Editing a nanobody against the sulfur carrier protein ThiS

The target was the bacterial sulfur carrier protein ThiS.

Target sequence: MIKTIINGKEAEIQKNSTLAEVIALYKLNPERVVAEVNGNVLTRDKYSDTLINNGDRVELINFVGGG

Starting nanobody, numbered sequentially rather than by an antibody scheme: QVQLQESGGGLVQPGGSLTLSCAASGYGVIRDLAGWFRQAPGKENEGVAAIEIADGSTTYADSVKGRFTISRDNAKDTVYLRMNSLKPEDTAIYYCASVFRDLITRQYRLYWGQGTQVTVSS

Co-folded model of the target and the binder:
């Protein structure tokens, strides 16, 4: 388990988790989310290739809410 | 870097209309995605509309479909939200958000405005 900050709150996630897995953990639709890691927005094609490290700051912004 | 300035909020009667503006200032960047969010008292932020700058694709929350229109004016670096048929439940602080790509570093960054109040009341 590693410690990270997700949407401003401390969280523990499995070591070697990808950004795609974190988005799924939060039950968000990757086609409607903007993901920011340490101030850098990652495009959707990078979600599966981006590892979340200890101490990372992740913001998951749902740009259009479901009805 | 980049600054976003919202304007156009105010008090309006139910059934009325308002248009919000979000002007961007900054050099060496291209706007990639823009959206509008709202936060009513005691509720979470809700994304209400988004536009992809490259192809003009728009997406709307179900609660605003048919009433709200997001658009852009690239000459003014400004994104708009035209709100028609306003209801009391549309009362909120409205925030502009945009993703920009830096032309040199190729990094994407998300910027937020400070918000503009919309109040729909008789």
């Amino acid at each position: 388990m590693i410690k990270t900050i997700i949407n401003g709150k401390e969280a523990e996630i499995q070591k070697n988790s990808t950004l795609a897995e974190v988005i799924a953990l939060y039950k968000l639709n990757p086609e409607r989310v903007v993901a920011e890691v340490n101030g850098n927005v990652l495009t959707r094609d990078k979600y599966s290739d981006t590892l979340i490290n200890n101490g990372d700051r992740v913001e998951l912004i749902n740009f259009v809410g479901g009805g | 870097q980049v600054q976003l300035q919202e304007s156009g909020g105010g008090l309006v009667q139910p059934g009325g209309s308002l248009t919000l503006s979000c002007a961007a200032s900054g050099y060496g960047v291209i706007r990639d995605l823009a959206g509008w969010f709202r936060q009513a008292p005691g509720k979470e932020n809700e994304g209400v509309a988004a536009i992809e700058i490259a192809d003009g694709s728009t997406t709307y929350a179900d609660s605003v479909k048919g009433r709200f229109t997001i658009s852009r004016d690239n000459a003014k670096d400004t994104v708009y939200l035209r709100m028609n048929s306003l209801k009391p439940e549309d009362t909120a602080i409205y925030y502009c958000a945009s993703v920009f790509r830096d032309l040199i570093t190729r990094q994407y960054r998300l910027y937020w405005g400070q918000g503009t109040q919309v109040t729909v009341s008789s």

Every structure and binding effect described here was predicted by computation, not measured.

The first variant put glutamate in place of the binder's Leu110, a CDR3 residue that lay against the target's Ile61 and Phe63. Following this edit, the binder was predicted to bind far less tightly than the starting nanobody, which remained the working design. No reliable bound arrangement emerged. Burying a carboxylate among nonpolar side chains costs it its water, and the target's nearby Glu36 may have added repulsion.

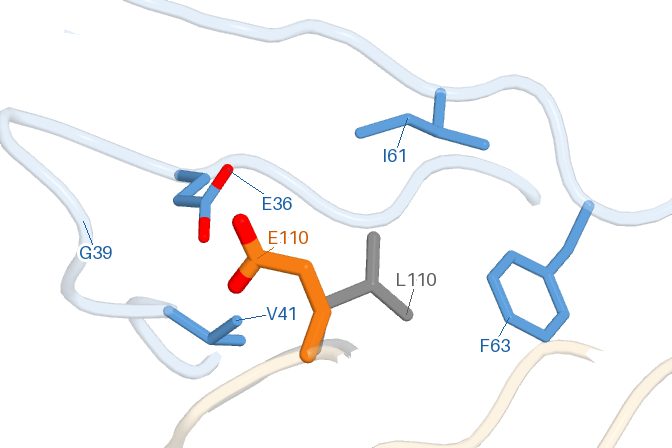
Glutamate in place of Leu110, overlaid on the earlier design's pose near target Glu36, Ile61 and Phe63, with the old side chain gray, the new one orange and target residues blue. Dashes in these pictures mark polar contacts in a single prediction; the discussion ignores those that don't recur across predictions.

Next came serine in place of Thr59 in CDR2, with leucine in place of Tyr108 in CDR3. Thr59 had touched the target's Val64, while Tyr108 had rested on its Val41 and Thr43 and shared a backbone hydrogen bond with Val41. By prediction, this variant might well bind as tightly as the working design, and it was not kept. Ser59 still reached Val64, Leu108 lost only Thr43, and the binder's Ala50 met the target's Phe63. The surviving contacts apparently sufficed.

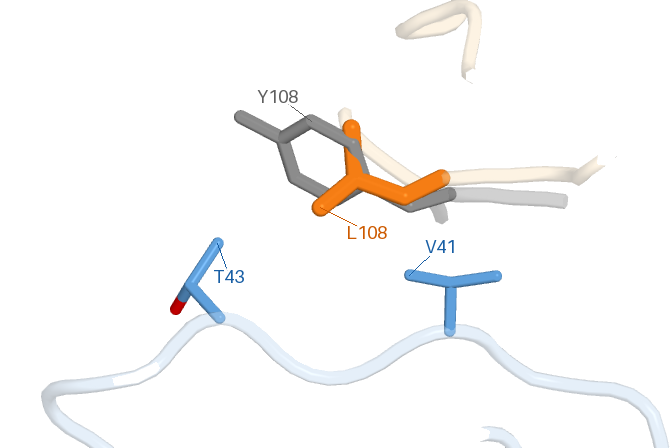
Leucine in place of Tyr108, with target Val41 and Thr43.

Another pair placed phenylalanine at Leu33 in CDR1 and aspartate at Gln107 in CDR3. Leu33 had leaned on the target's Phe63, and Gln107 had only grazed its Asn40. The binder with both edits was predicted to underperform the working design, and both were dropped. Its position on the target was uncertain, and this variant could not separate the effect of the bulkier ring from that of the new charge.

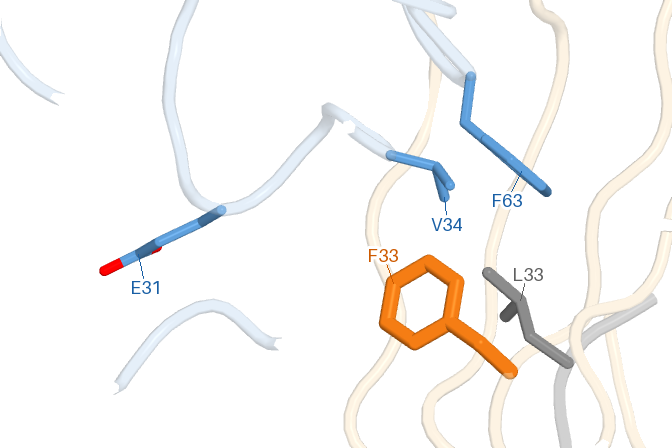
Phenylalanine in place of Leu33, with target Glu31, Val34 and Phe63.

Serine was then tried in place of Ala34, a CDR1 residue at the very edge of contact with the target's Phe63. The variant was predicted to bind about as well, so alanine stayed. Ser34 was equally peripheral, though the binder's Ala50 again came against Phe63. There seemed to be room for a small hydroxyl, but no target partner for it.

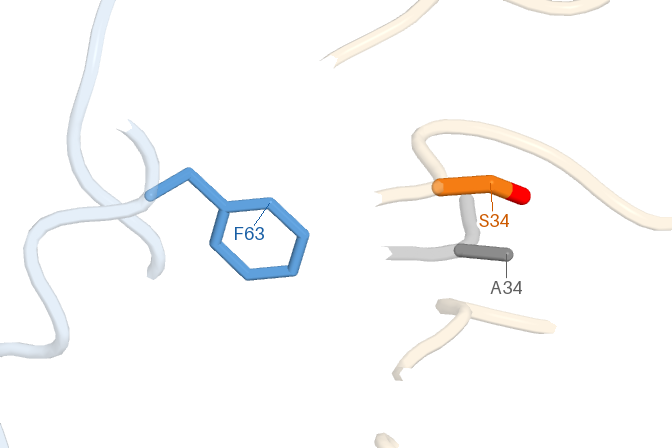
Serine in place of Ala34, with target Phe63.

Isoleucine went in place of Tyr108, the binder residue that paired its backbone with the target's Val41 and covered Val41 and Thr43. After this edit, predicted binding was far weaker, and tyrosine was retained. The complex could not be modelled with confidence. Leucine, an isomer of isoleucine, had been tolerated alongside Ser59, so shape was the likely problem: isoleucine branches at the beta carbon, right beside the backbone.

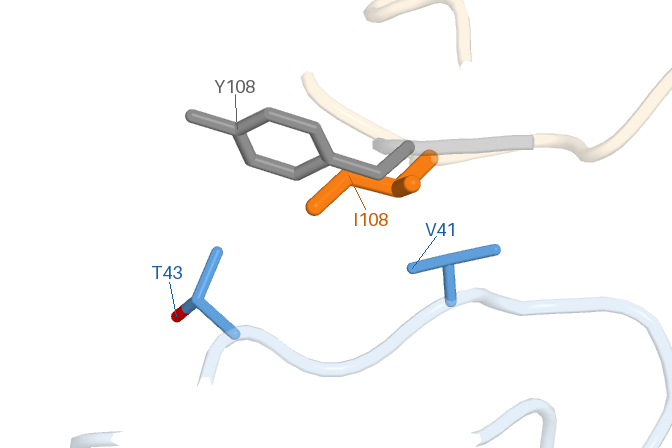
Isoleucine in place of Tyr108, overlaid on the earlier design's pose beside target Val41 and Thr43.

The following variant had methionine in place of the binder's Leu110, the neighbor of target Ile61 and Phe63. Taken alone, this edit was expected to leave the binder holding far less tightly, and it was discarded. No dependable binding geometry was found. Methionine is also nonpolar, so hydrophobicity was evidently not enough; its longer, more flexible chain may have filled the space less well than leucine's compact fork.

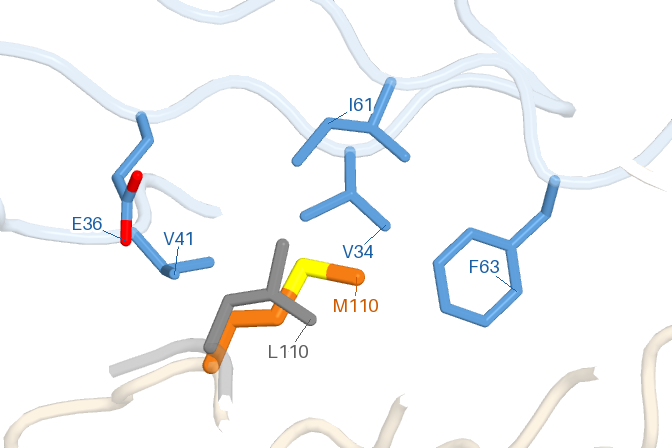
Methionine in place of Leu110, with target Val34, Glu36, Val41, Ile61 and Phe63.

Lysine was put in place of Arg109, a CDR3 residue that only brushed the target's Gly39 and Val41. The binder with lysine was predicted to outbind the working design, and it took over that role. Lys109 formed hydrogen bonds to the backbone of the target's Gly39 and to Asn40. Both side chains are positive, so the gain probably came from geometry, with the compact amine fitting this target loop better than arginine's broad tip.

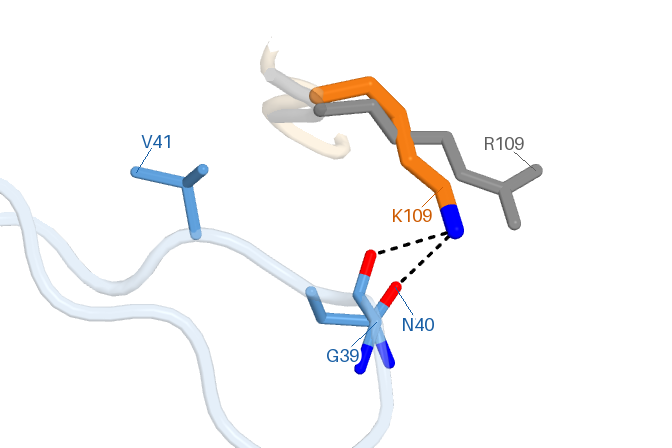
Lysine in place of Arg109, with target Gly39, Asn40 and Val41.

With Lys109 carried forward, alanine was tried in place of the binder's Leu33, which sat against the target's Phe63. This variant was predicted to bind far worse and was set aside. It had no well-defined placement on the target. Trimming leucine to a methyl group presumably left a gap beside the Phe63 ring.

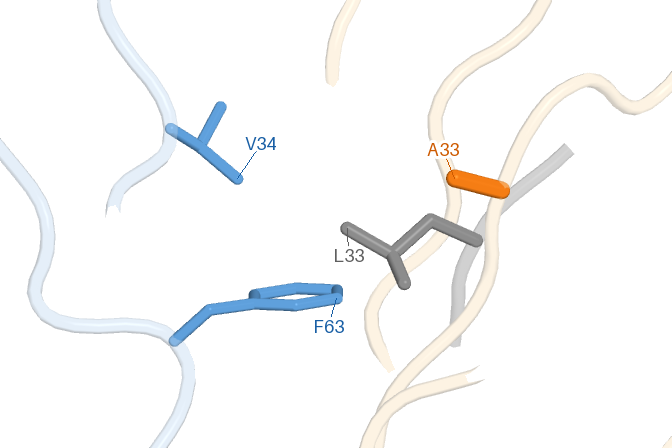
Alanine in place of Leu33, with target Val34 and Phe63.

Phenylalanine then went in place of Leu110, still the binder's contact with target Ile61 and Phe63. With this edit, the binder was expected to bind far less tightly, so leucine stayed. The model gave no trustworthy complex. A rigid, flat ring may have been too large for the space, which again suggested a site selective for shape.

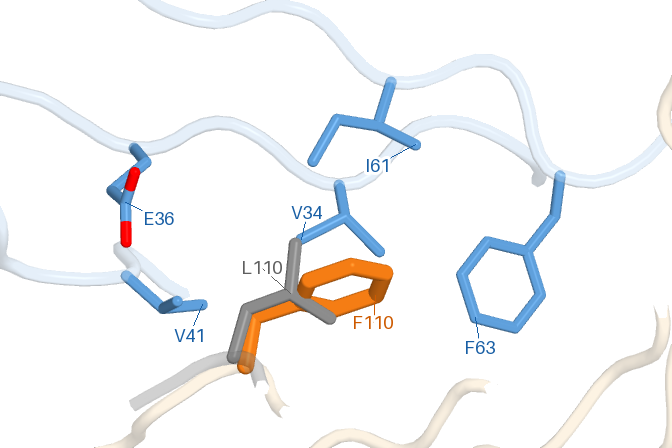
Phenylalanine in place of Leu110, with target Val34, Glu36, Val41, Ile61 and Phe63.

Phenylalanine in place of Leu33, the binder's CDR1 contact with target Phe63, was now tried without a second edit. On its own, it was predicted to loosen binding, and it was not adopted. Phe33 touched the target's Val34 as well as Phe63. The binder's Ala97 also met Phe63 and its Val48 formed a backbone hydrogen bond with it, but Leu110 lost contact with that residue. The ring may have rearranged the packing without gaining enough in return.

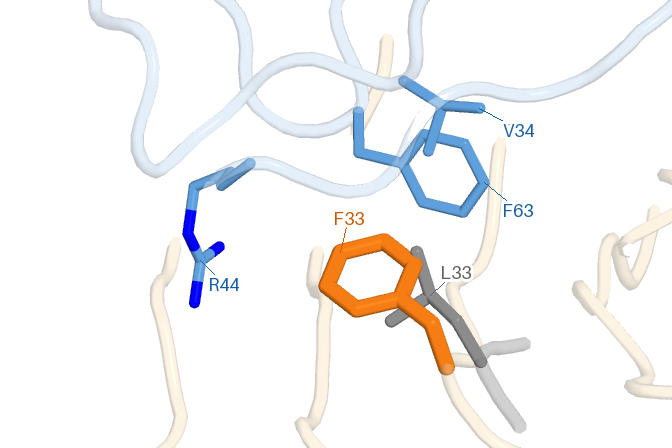
Phenylalanine in place of Leu33, with target Val34, Arg44 and Phe63.

The next variant combined aspartate in place of Thr59, which touched the target's Val64, with phenylalanine in place of Tyr108, which engaged its Val41 and Thr43. This binder outbound the working design in the prediction, and both edits were carried forward. Asp59 kept Val64 and added a salt bridge to the target's Arg32, while Phe108 preserved tyrosine's contacts. Elsewhere, the binder's Ala97 reached target Phe63, and its Lys65 came near the similarly charged Arg32. The salt bridge was a plausible cause, though the pair left the credit undivided.

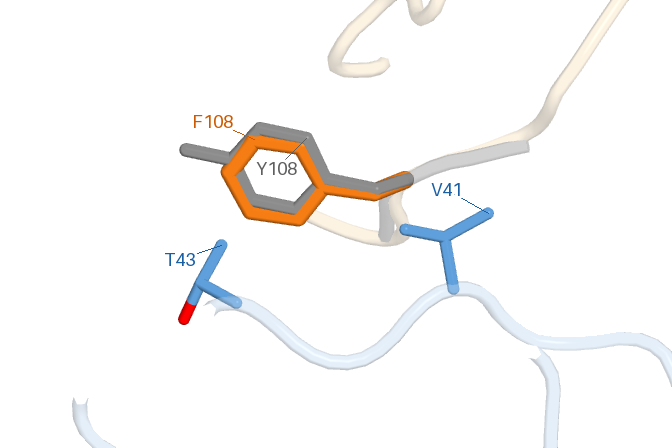
Phenylalanine in place of Tyr108, with target Val41 and Thr43.

Tyrosine was then put in place of the binder's Leu33, beside the target's Phe63. The variant was predicted to bind better and became the working design. Tyr33 lay against the target's Val34 and Phe63 and formed a hydrogen bond to its Arg44. Phenylalanine had reached the same nonpolar residues and fared worse, so the hydroxyl probably made the ring worthwhile, although the two were tested in slightly different backgrounds.

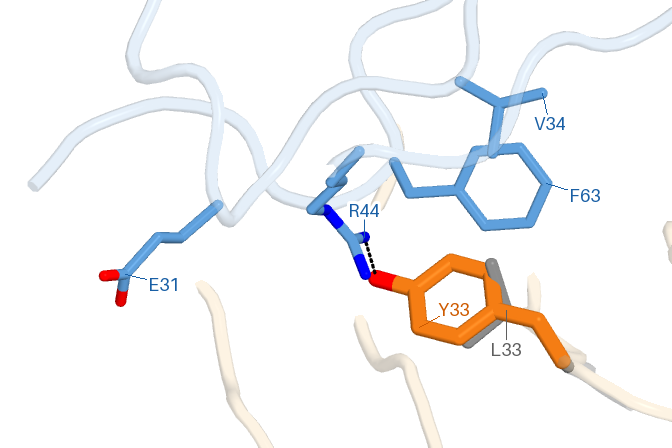
Tyrosine in place of Leu33, with target Glu31, Val34, Arg44 and Phe63.

Phenylalanine next went in place of Ala97, at the base of CDR3, where the binder's methyl group met the target's Phe63. Following this edit, binding was predicted to be far weaker, and alanine was kept. No convincing bound structure appeared. If a methyl group already reached Phe63, a whole ring probably had nowhere to go.

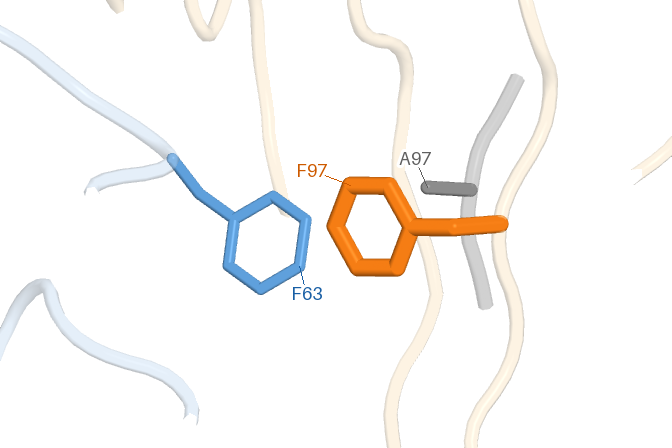
Phenylalanine in place of Ala97, with target Phe63.

Histidine was tried in place of the binder's Leu110, which by now touched the target's Glu36 as well as Ile61 and Phe63. Taken alone, the edit was expected to make binding far less tight, and it was rejected. The binder could not be placed with any certainty. Histidine could in principle have paired with Glu36, but a flat, polar ring apparently could not reproduce leucine's fit.

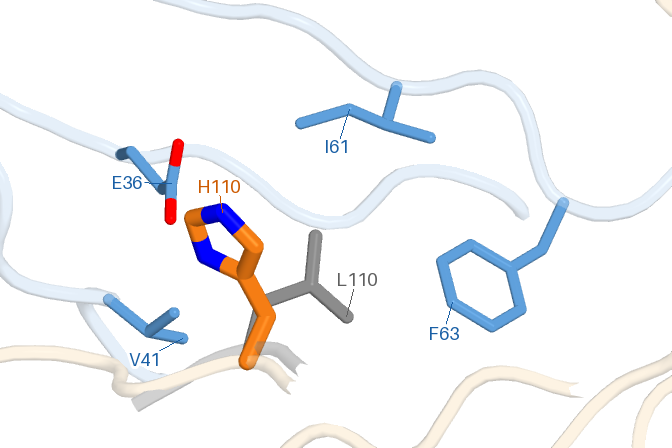
Histidine in place of Leu110, overlaid on the earlier design's pose near target Glu36, Val41, Ile61 and Phe63.

Valine went in place of Phe108, the binder residue resting on target Val41 and Thr43 and bonded to the Val41 backbone. The binder with valine was predicted to fall far short of the working design, which stood. Val108 kept both Val41 interactions but lost Thr43; the binder's Lys109 also lost its bond to target Asn40, and Leu110 its contact with target Glu36. Leucine had given up Thr43 without evident harm, so the likelier cause was the beta branch that valine shares with isoleucine, perhaps displacing the adjoining residues.

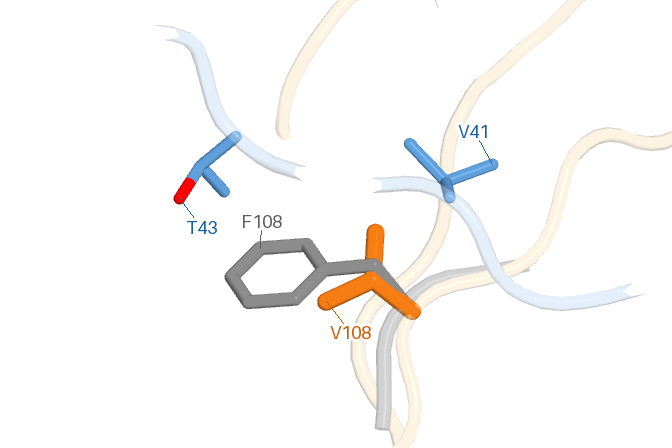
Valine in place of Phe108, with target Val41 and Thr43.

Serine in place of the binder's Ala34, which still only skimmed the target's Phe63, was tried again, now beside Tyr33. This time the variant was predicted to bind better, and it became the working design. Ser34 remained marginal, and the binder's Asp62 lost contact with the target's Gly67, so the contacts did not explain the gain. The edit's value may have depended on the changes adopted since its first test.

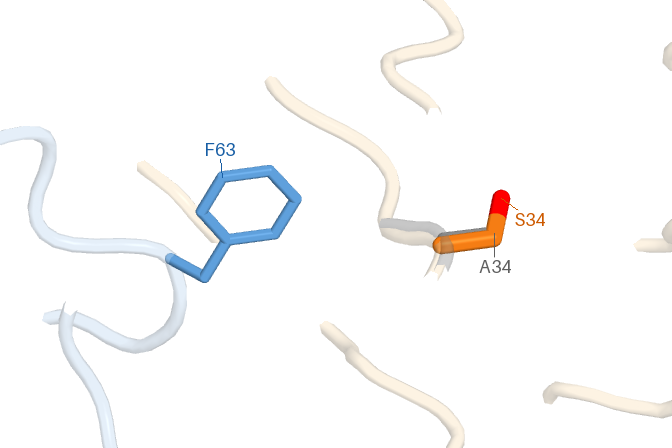
Serine in place of Ala34, with target Phe63.

Asparagine was placed at Gly35, a CDR1 position in glancing contact with the target's Phe63. With this edit, the binder was predicted to bind far less tightly, and glycine stayed. No credible complex resulted. Glycine has no side chain, and that empty space may have been what let Phe63 sit so close.

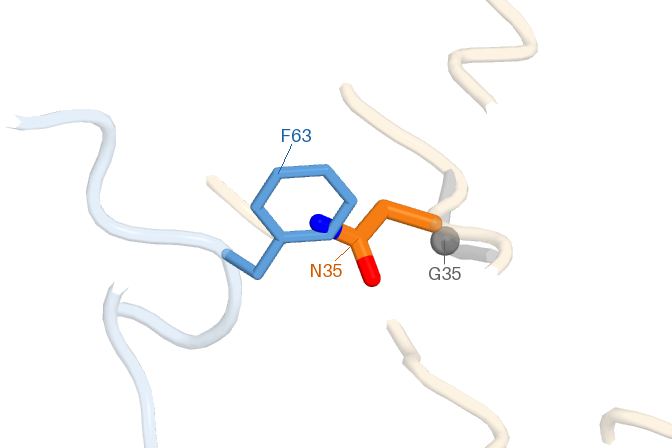
Asparagine in place of Gly35, overlaid on the earlier design's pose beside target Phe63.

Aspartate then went in place of the binder's Tyr33, which lay against target Val34, Arg44 and Phe63 and was hydrogen bonded to Arg44. By itself, this edit was expected to weaken binding greatly, and it was dropped. Asp33 formed a salt bridge with Arg44, and the binder's Glu52 formed another with target Arg32. However, position 33 lost Val34 and Phe63, the binder's Ala97 lost Phe63, and its Leu110 lost target Glu36. Charge pairing apparently could not replace the nonpolar packing.

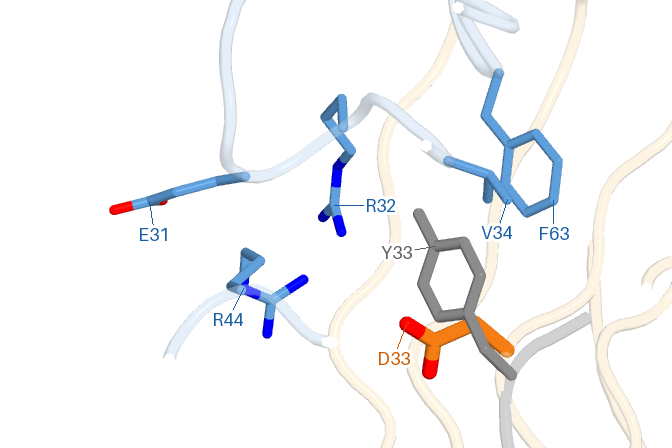
Aspartate in place of Tyr33, with target Glu31, Arg32, Val34, Arg44 and Phe63.

Tyrosine was restored in place of the binder's Phe108, the partner of target Val41 and Thr43. The variant matched the working design in predicted binding, and phenylalanine was kept. Tyr108 made the same contacts, including the backbone hydrogen bond. The hydroxyl thus seemed to matter little, which suggested that Asp59 had supplied most of the earlier paired gain.

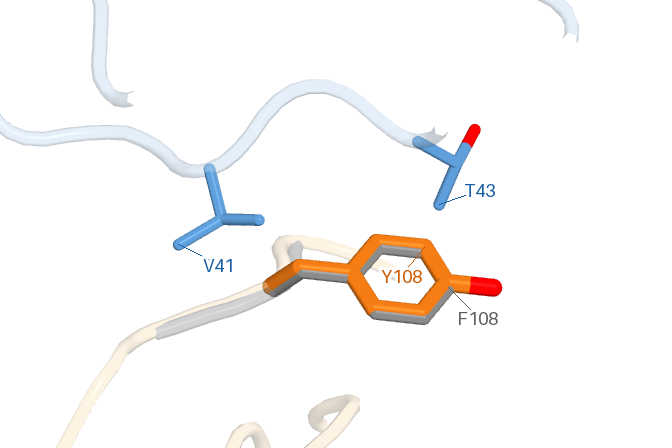
Tyrosine in place of Phe108, with target Val41 and Thr43.

The best design overall carried Tyr33, Ser34, Asp59, Phe108 and Lys109. It was predicted to bind far better than the starting nanobody, with a confidently modelled interface.

Final sequence: QVQLQESGGGLVQPGGSLTLSCAASGYGVIRDYSGWFRQAPGKENEGVAAIEIADGSTDYADSVKGRFTISRDNAKDTVYLRMNSLKPEDTAIYYCASVFRDLITRQFKLYWGQGTQVTVSS

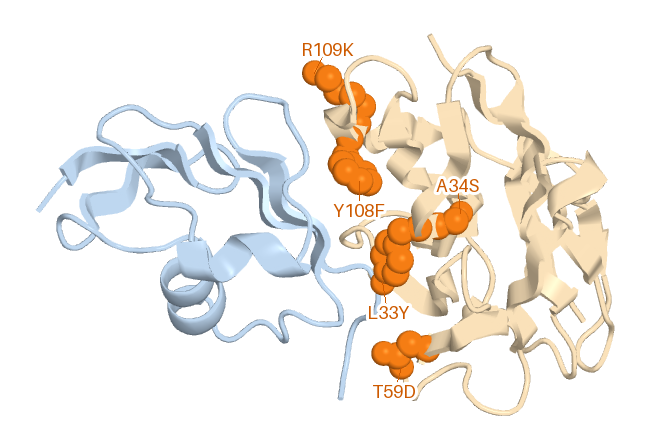
The final complex, with the target pale blue, the binder pale orange and side chains that differ from the start as orange spheres.

The predictions favored a binder fitted closely around the target's Phe63 and Ile61. The binder's Tyr33, Ala50, Ala97 and Leu110 met Phe63, helped by framework Phe37, while Phe37, Leu110 and framework Trp112 covered Ile61. Position 110 preferred leucine to every replacement tried. Position 33 did best with tyrosine, which combined nonpolar packing with a hydrogen bond to target Arg44. Positions 35 and 97 appeared to need small residues, and serine at 34 helped only in the later background.

Around that center, the models favored an aromatic ring, or possibly leucine, at binder position 108 against target Val41, lysine at 109 for target Gly39 and Asn40, and probably aspartate at 59 for target Arg32. The backbone bond from binder Gly47 to target Gly65, the packing of binder Val99 on target Val34 and Val41, and the salt bridge from binder Glu52 to target Arg44 were present but never tested by an edit. The predictions argued against beta-branched residues at 108, added bulk at 35 or 97, a short side chain or a ring without the hydroxyl at 33, and trading the packing around Phe63 for charge.